The target was an Arm DNA-binding domain-containing protein from Burkholderiales, possibly a single domain of it: MSSRSLHRLNAVKVTKEVAPGYHADGGGLYLQISPSGSRSWIFRFTLAKRSREMGLGPLSAISLAEARSEAARCRKLLLNGVDPIDDRKTRVGHYCAKA

The starting binder was an antibody Fv, numbered sequentially along each chain: VH: QVQLVQSGAEVKKPGSSVKVSCKASGYTFTSLPMNWVRQAPGQGLEYLGIIVPNLGLANYNEKFKGRVTITADKSTSTAYMELSSLRSEDTAVYYCARPKTDRSPGDWGLYVWGQGTMVTVSS VL: DVVMTQSPLSLPVTLGQPASISCRSSQSLLDDFGNTELYWFQQRPGQSPRRLIYQASNRDSGVPDRFSGSGSGTDFTLKISRVEAEDVGVYYCMQQRQLPYTFGQGTKLEIK

A model of the two together, with the target as the first chain:
């Protein structure tokens, strides 16, 4: 669940932050910065008393606004008892079956 | 073997600049950030800033805002710290330091230290 | 900035006796992933700092097991179970929870 207020990051921080680690935006959304400076989005959540996390994509492909939209979608799934990781697998499997 | 070898001691006058080098070997220079720390004689450790060589991005301790510049040269695997408008209070040993490893989340605390560079500021 | 406060600043100890060094931070050093960004360094006279403990309680390889770190949140302790002559030097705690990284003032350990 959200441990803090939402929208704690901004465009400057996502491009200029240098410290390796996880930088919270709130609501389970984090910017992950590697020691080399690579930046990617992580959504962390708890379901059935277990913490899980899923990658949402690199900053180079997924903007802060896009990451926030996906995190919000994932939080809505969790409210309905749906695991966002399982939901993503179902969407990918459905897409591949139609192809 | 991982090594951080710094440039030699310097004696400077107030108002001038100093640029200390830190040559890295034994690892991929762009895989880890480089940090700079100083220590005045008989005093504690004080953090100056950090650079991510892969991106050329740096962050500086606000205490030194406008006076410190940290850069990296990927072609020579060398980080630099330049301190301008020197004062007698800047007399210190200057260290570069990096994390232990770039592998897996966890320990990115300072681990490998250069030998230190004494900078003396006196008239 | 996160303020790191060490005590005592001077620690005379009899050989073979235990030593304990306290470090307090002005803010919690615990991250959302359960890691505590607190580090301990030893600096022997005339040398660069040497890391002893990472993430509050984990001893680096090659560090004698008489050294241990403990604590969480804002209060941390470095203990030496039996002080040896080679332990003389200054000990620093350091936080890496947020930039700028900051150090405690140092604790000078001496054999009395």
């Amino acid at each position: 669940m959200s441990s803090r207020s939402l929208h704690r990051l901004n465009a400057v921080k996502v491009t200029k932050e240098v410290a390796p680690g996880y930088h919270a935006d709130g609501g389970g959304l984090y910017l992950q910065i590697s020691p080399s400076g690579s930046r990617s989005w992580i959504f962390r959540f708890t379901l059935a008393k277990r913490s899980r996390e899923m990658g949402l994509g690199p900053l180079s492909a997924i903007s802060l606004a896009e990451a926030r939209s996906e995190a919000a979608r994932c939080r809505k799934l969790l409210l309905n008892g749906v695991d966002p990781i399982d939901d993503r697998k179902t969407r990918v499997g459905h897409y591949c079956a139609k192809a | 073997q991982v090594q951080l070898v710094q440039s030699g001691a310097e004696v400077k006058k107030p108002g001038s600049s100093v640029k200390v080098s830190c040559k890295a070997s034994g690892y991929t220079f762009t895989s880890l950030p480089m940090n700079w720390v100083r220590q005045a004689p008989g005093q504690g450790l004080e953090y100056l800033g950090i650079i991510v060589p892969n991106l050329g991005l740096a962050n500086y301790n606000e205490k030194f805002k406008g006076r410190v510049t940290i850069t990296a040269d990927k072609s020579t695997s060398t980080a630099y710290m330049e301190l301008s408008s020197l004062r007698s209070e800047d007399t210190a040993v200057y260290y570069c330091a990096r994390p232990k490893t770039d592998r897996s989340p966890g320990d990115w605390g300072l681990y490998v230290w250069g030998q230190g560079t004494m900078v003396t500021v006196s008239s | 900035d996160v303020v790191m406060t060490q005590s005592p600043l001077s620690l005379p100890v009899t050989l073979g006796q235990p030593a304990s060094i306290s470090c307090r931070s002005s803010q919690s050093l615990l991250d959302d992933f359960g890691n505590t960004e607190l580090y301990w360094f030893q600096q022997r006279p005339g040398q660069s700092p040497r890391r002893l403990i990472y993430q509050a309680s984990n001893r680096d390889s090659g560090v004698p097991d008489r050294f241990s770190g403990s604590g969480s949140g804002t209060d941390f302790t470095l203990k030496i179970s039996r002080v040896e002559a080679e332990d003389v030097g200054v000990y620093y705690c350091m936080q890496q929870r947020q930039l700028p990284y900051t150090f405690g003032q140092g604790t000078k350990l001496e054999i009395k």

The site comprised several target strands, their adjoining loops and the end of a helix. Heavy-chain Leu32, Pro33, Asp102 and Trp108 gathered around target Pro35, while heavy-chain Ser31 and Asn54 hydrogen-bonded to target Ser36. CDR-H2 also covered target Lys16, Val18 and Gly37. Light-chain Asp32 and Phe33 engaged the strand residues Tyr22, Tyr30 and Arg44 of the target. All structures and outcomes described here were computed, and none came from an experiment.

The first candidate changed heavy-chain proline 105 to tryptophan and light-chain leucine 99 to isoleucine, and was a far poorer predicted binder than the start. The proline had made no steady contact, and the leucine had rested on target Ala19. No reliable complex emerged to explain the loss.

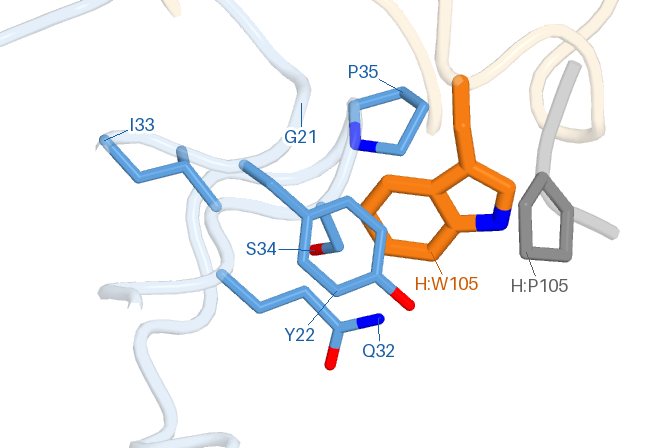
Heavy-chain proline 105 to tryptophan is shown near target Tyr22 and Gln32, with the old side chain gray, the new one orange and target residues blue. The close-ups each come from a single predicted structure, whose polar contacts are dashed; some don't hold up in repeat predictions, and the text doesn't count them.

Changing heavy-chain serine 31 to valine and leucine 32 to methionine was predicted to impair binding severely. The serine had formed a backbone hydrogen bond with target Ser36, and the leucine had lain against target Pro35. The candidate could not be placed with confidence, leaving the fate of both contacts unknown.

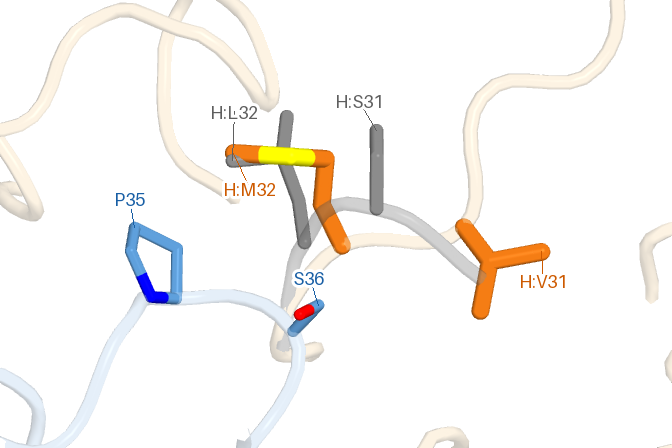
Heavy-chain serine 31 to valine and leucine 32 to methionine are overlaid on the earlier pose beside target Pro35 and Ser36.

Heavy-chain proline 33 to alanine, with valine 52 to leucine, was predicted to boost binding greatly, and both entered the running best. Heavy-chain Ala33 still lay against target Pro35 but added a backbone hydrogen bond to it, plausibly because alanine has the amide hydrogen that proline lacks. Heavy-chain Leu52 kept the nonpolar contact with target Val18. Heavy-chain Ile50, Pro99 and Trp108 gained contacts with target Pro20, Pro35 and Gln32, respectively, although heavy-chain Asn54 lost its hydrogen bond.

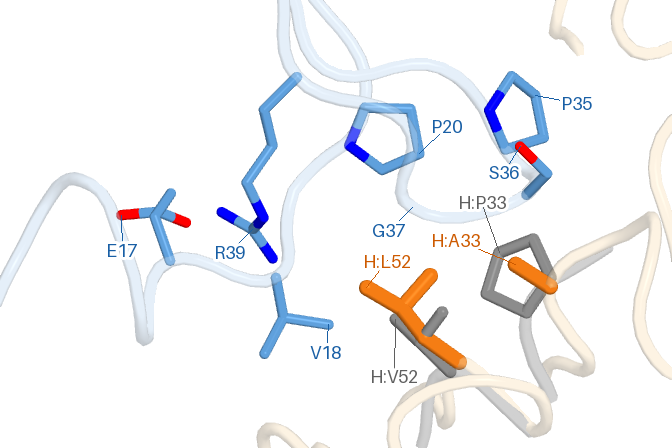
Heavy-chain proline 33 to alanine and valine 52 to leucine appear with target Val18, Pro20 and Pro35.

On this background, heavy-chain leucine 32 to serine and light-chain leucine 99 to valine made binding much less likely, by the model. The shorter side chains only grazed target Pro35 and Ala19, respectively, suggesting that the leucines' reach had been useful.

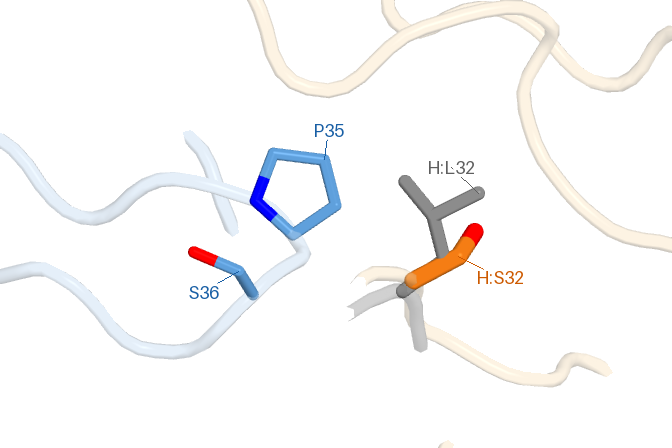
Heavy-chain leucine 32 to serine is shown beside target Pro35 and Ser36.

A candidate combining heavy-chain tryptophan 108 to asparagine with light-chain phenylalanine 33 to lysine was a far poorer predicted binder. The tryptophan had spanned target Pro20, Gly21 and Gln32 through Pro35, and the phenylalanine had met target Tyr22, Tyr30, Ile42, Arg44 and Glu53. Polar replacements probably could not match these broad rings, but no dependable pose was available to confirm it.

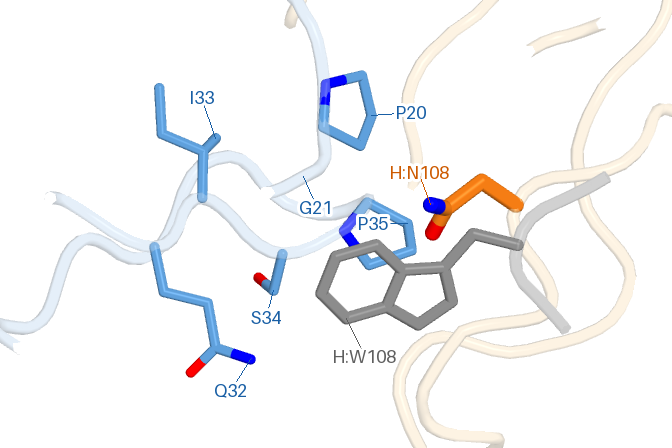
Heavy-chain tryptophan 108 to asparagine appears among target Pro20, Gln32 and Pro35.

Heavy-chain proline 105 to tryptophan, paired with light-chain aspartate 32 to phenylalanine, was predicted to diminish binding sharply. The tryptophan settled against target Tyr22, which the proline had only brushed. The phenylalanine contacted target Ala24 and Tyr30 and kept the backbone bond to target Arg44, but lost the aspartate's hydrogen bond to Tyr30. Added aromatic surface may have been poor compensation for that bond.

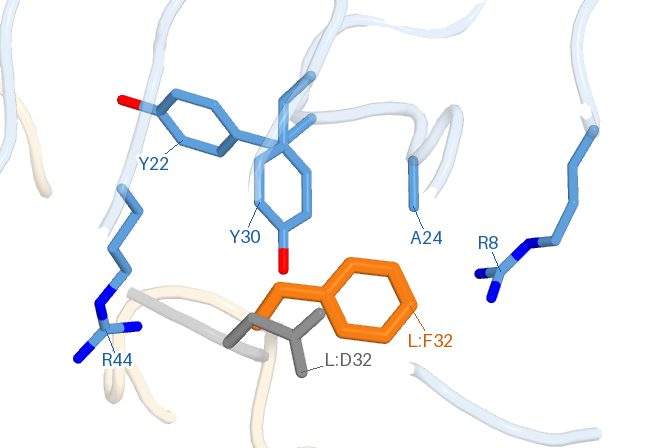
Light-chain aspartate 32 to phenylalanine is shown with target Ala24, Tyr30 and Arg44.

Reverting heavy-chain alanine 33 to proline while changing light-chain glutamate 37 to tyrosine gave a much poorer predicted binder. The backbone bond to target Pro35 disappeared, as did packing by heavy-chain Leu32, Ile50 and Pro99. The tyrosine merely skimmed target Tyr22, so the reversion seemed the likelier cause.

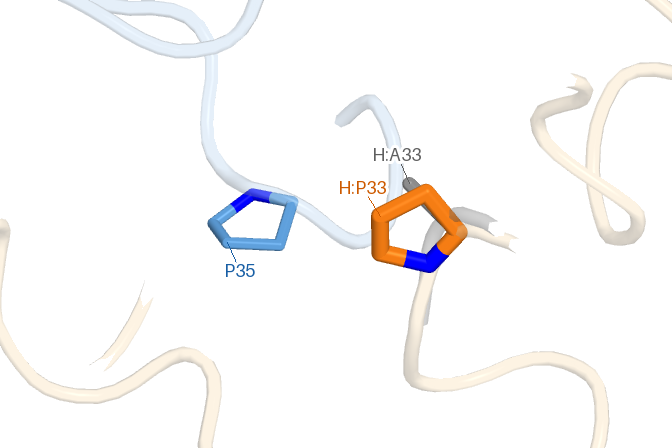
Heavy-chain alanine 33 to proline appears beside target Pro35.

With heavy-chain leucine 55 to phenylalanine and tryptophan 108 to tyrosine, the antibody was far less likely to bind, by the model. The leucine had touched target Gly37, and the tryptophan had bridged target Pro20 and Pro35. A smaller ring may have fitted that span poorly, although the pose was too uncertain to tell.

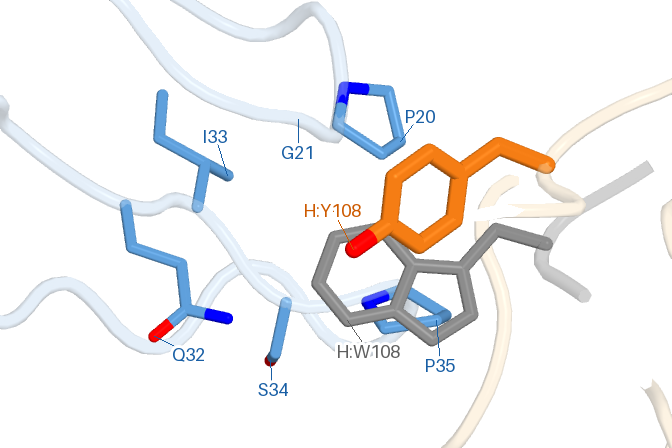
Heavy-chain tryptophan 108 to tyrosine is shown with target Pro20, Gln32 and Pro35.

Heavy-chain leucine 57 to glutamine, with light-chain glutamate 37 to tyrosine, was predicted to improve binding, and this candidate became the running best. Where the leucine had leaned on target Lys16, the glutamine hydrogen-bonded to target Arg39 and the backbone of Thr15. Its amide, both donor and acceptor, apparently suited this polar edge, despite some lost packing by heavy-chain Leu32, Leu55 and Trp108. The tyrosine again only skimmed target Tyr22, though a contribution could not be excluded.

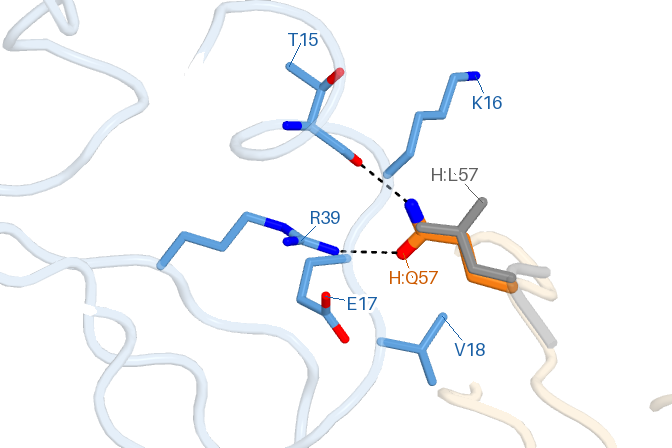
Heavy-chain leucine 57 to glutamine appears with target Thr15, Lys16 and Arg39.

Changing heavy-chain threonine 101 to serine and arginine 103 to serine left predicted binding essentially unchanged, and neither was kept. Neither original residue had steadily engaged the target, and heavy-chain Ser101 made only glancing contact with target Pro35.

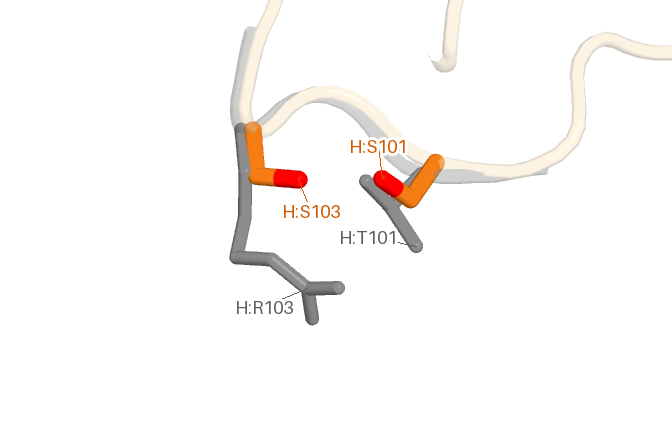
Heavy-chain threonine 101 to serine and arginine 103 to serine are shown with no target residue close enough to draw.

Heavy-chain methionine 34 to isoleucine, together with arginine 103 to serine, was predicted to impair binding. Neither position held a steady target contact before or after. However, heavy-chain Asp102 lost hydrogen bonds to target Ser34 and the Ser36 backbone, while heavy-chain Ser31 and Trp108 regained contacts, suggesting an indirect effect on loop positioning.

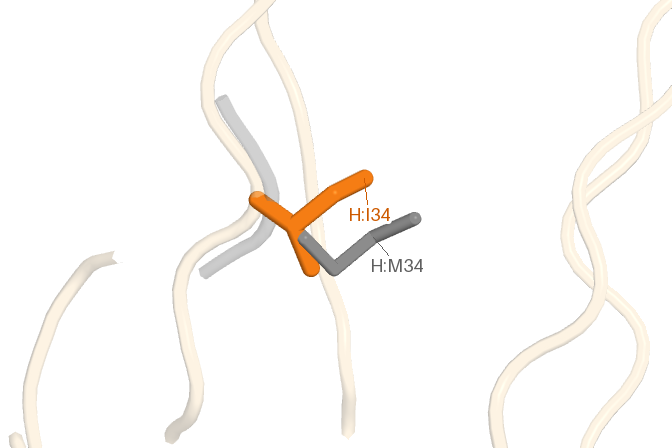
Heavy-chain methionine 34 to isoleucine appears with no target residue close enough to draw.

The candidate carrying heavy-chain proline 99 to isoleucine and light-chain leucine 99 to arginine was much less likely to bind, by the model. The positions kept their respective contacts with target Pro35 and Ala19, and the arginine added a salt bridge to target Glu17. This and other gains were perhaps outweighed by lost packing at heavy-chain Ala33 and Ile50 and the broken bond between heavy-chain Asp102 and target Ser34.

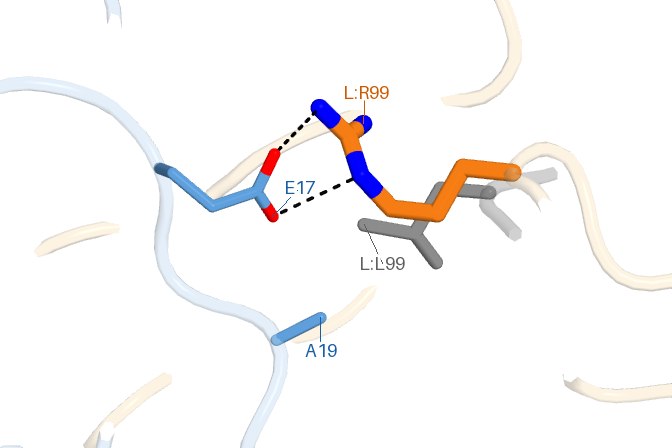
Light-chain leucine 99 to arginine is shown near target Glu17 and Ala19, with the old binder overlaid on the new pose.

Heavy-chain threonine 30 to glutamate and alanine 33 to valine produced a poorer predicted binder. The glutamate lost the threonine's faint contact with target Ser36. The valine preserved the backbone bond to target Pro35 and reached Pro20, but heavy-chain Ile50 lost its own contact with that residue, possibly through crowding.

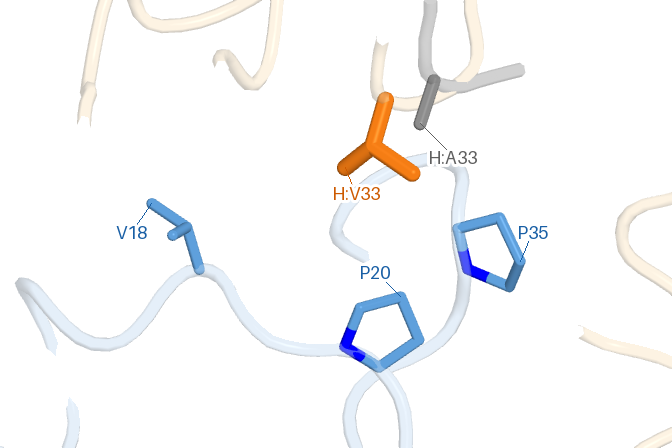
Heavy-chain alanine 33 to valine appears with target Val18, Pro20 and Pro35.

Changing heavy-chain proline 99 to tryptophan and tryptophan 108 to threonine was predicted to diminish binding greatly. Both new residues touched target Pro20 and Pro35, but the threonine no longer reached target Gly21, Gln32 or Ser34, and heavy-chain Ala33 lost its hold on Pro35. A tryptophan elsewhere in CDR-H3 apparently could not replace the original.

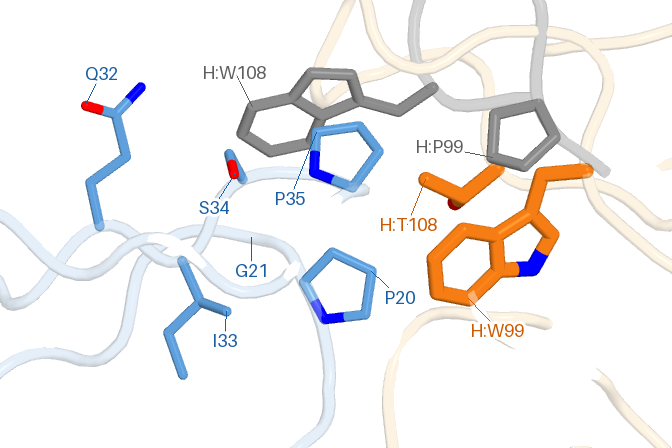
Heavy-chain proline 99 to tryptophan and tryptophan 108 to threonine are shown with target Pro20, Gln32 and Pro35.

Heavy-chain alanine 33 to methionine, with glutamine 57 to tryptophan, yielded a far poorer predicted binder. Like valine, the methionine kept the backbone bond and reached target Pro20 while heavy-chain Ile50 lost that contact. The tryptophan lay across target Thr15, Lys16 and Val18 without the glutamine's hydrogen bonds. Either change could have been responsible.

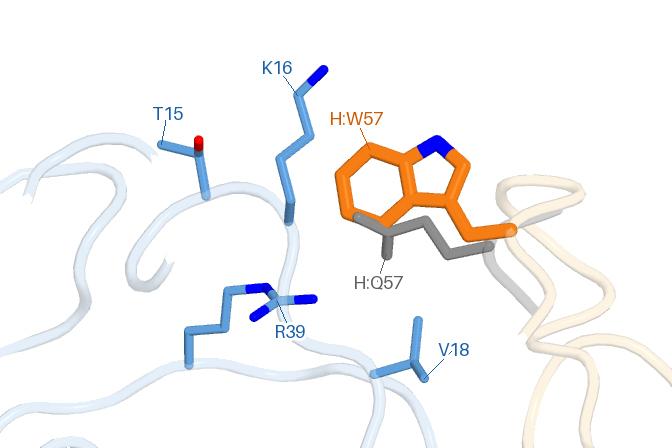
Heavy-chain glutamine 57 to tryptophan appears beside target Thr15, Lys16, Val18 and Arg39.

Heavy-chain leucine 32 to tyrosine and light-chain tyrosine 37 to aspartate were together predicted to impair binding severely. The new tyrosine, like the leucine by this stage, only grazed target Pro35 and Ser36. The aspartate gave up a marginal contact with target Tyr22, and heavy-chain Leu52 left target Gly37. These small differences did not explain so large a decline.

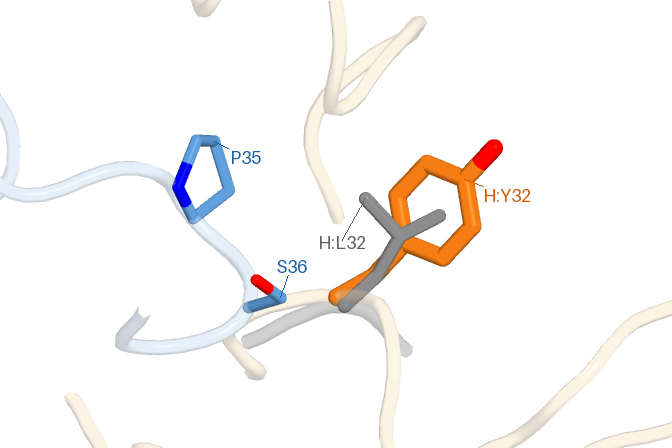
Heavy-chain leucine 32 to tyrosine is shown beside target Pro35 and Ser36.

A candidate with heavy-chain leucine 32 to alanine and light-chain phenylalanine 33 to tyrosine was far less likely to bind, by the model. The leucine had been peripheral, whereas the phenylalanine had nestled against the target strands. An added hydroxyl might have fitted poorly there, but without a trustworthy complex this remained conjecture.

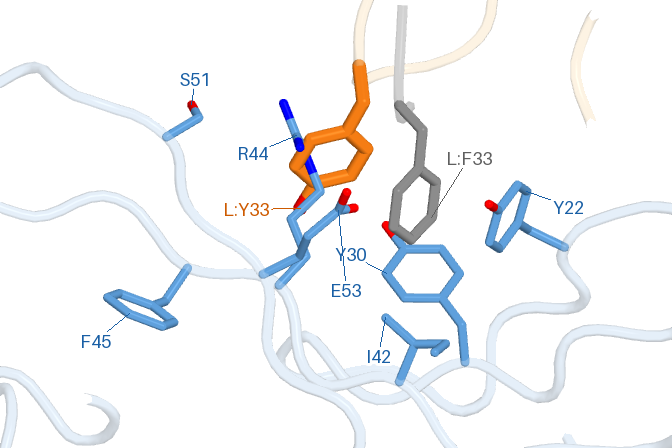
Light-chain phenylalanine 33 to tyrosine is overlaid on the earlier pose among target Tyr22, Tyr30, Ile42, Arg44 and Glu53.

The best design overall carried heavy-chain proline 33 to alanine, valine 52 to leucine and leucine 57 to glutamine, with light-chain glutamate 37 to tyrosine. It had a confidently modelled interface and was a far better predicted binder than the start: VH: QVQLVQSGAEVKKPGSSVKVSCKASGYTFTSLAMNWVRQAPGQGLEYLGIILPNLGQANYNEKFKGRVTITADKSTSTAYMELSSLRSEDTAVYYCARPKTDRSPGDWGLYVWGQGTMVTVSS VL: DVVMTQSPLSLPVTLGQPASISCRSSQSLLDDFGNTYLYWFQQRPGQSPRRLIYQASNRDSGVPDRFSGSGSGTDFTLKISRVEAEDVGVYYCMQQRQLPYTFGQGTKLEIK

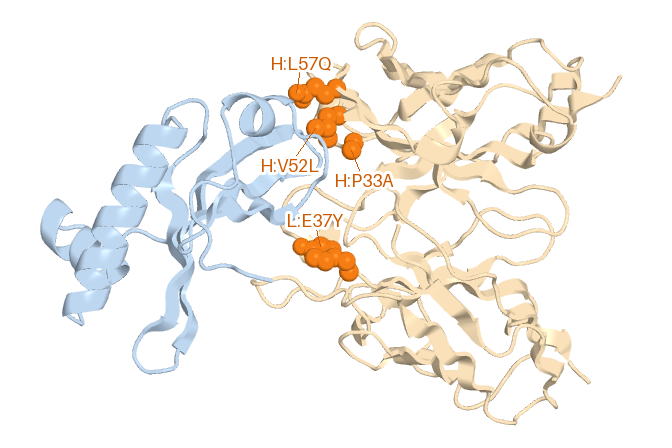
The final complex is shown with the target pale blue, the binder pale orange and side chains differing from the start as orange spheres.

The predictions favored a binder that enclosed the target loop around Pro35. At heavy-chain position 33 they preferred a small residue with a free backbone amide, supported by nonpolar heavy-chain Ile50, Leu52 and Pro99. Broad aromatic contacts came from heavy-chain Trp108, between target Pro20 and Pro35, and light-chain Phe33 on the strands, while light-chain Leu99 covered target Ala19. Polar target groups were best met by hydrogen-bonding side chains: heavy-chain Gln57 for Thr15 and Arg39, heavy-chain Asp102 for Ser34 and Ser36, and light-chain Asp32 for Tyr30.

The predictions disfavored proline or added bulk at heavy-chain position 33, replacement of either central aromatic residue, and exchange of hydrogen-bonding side chains for large rings. Every candidate altering heavy-chain Leu32 or light-chain Leu99 also fared much worse. Because substitutions were made in pairs, these preferences for individual positions remained inferences.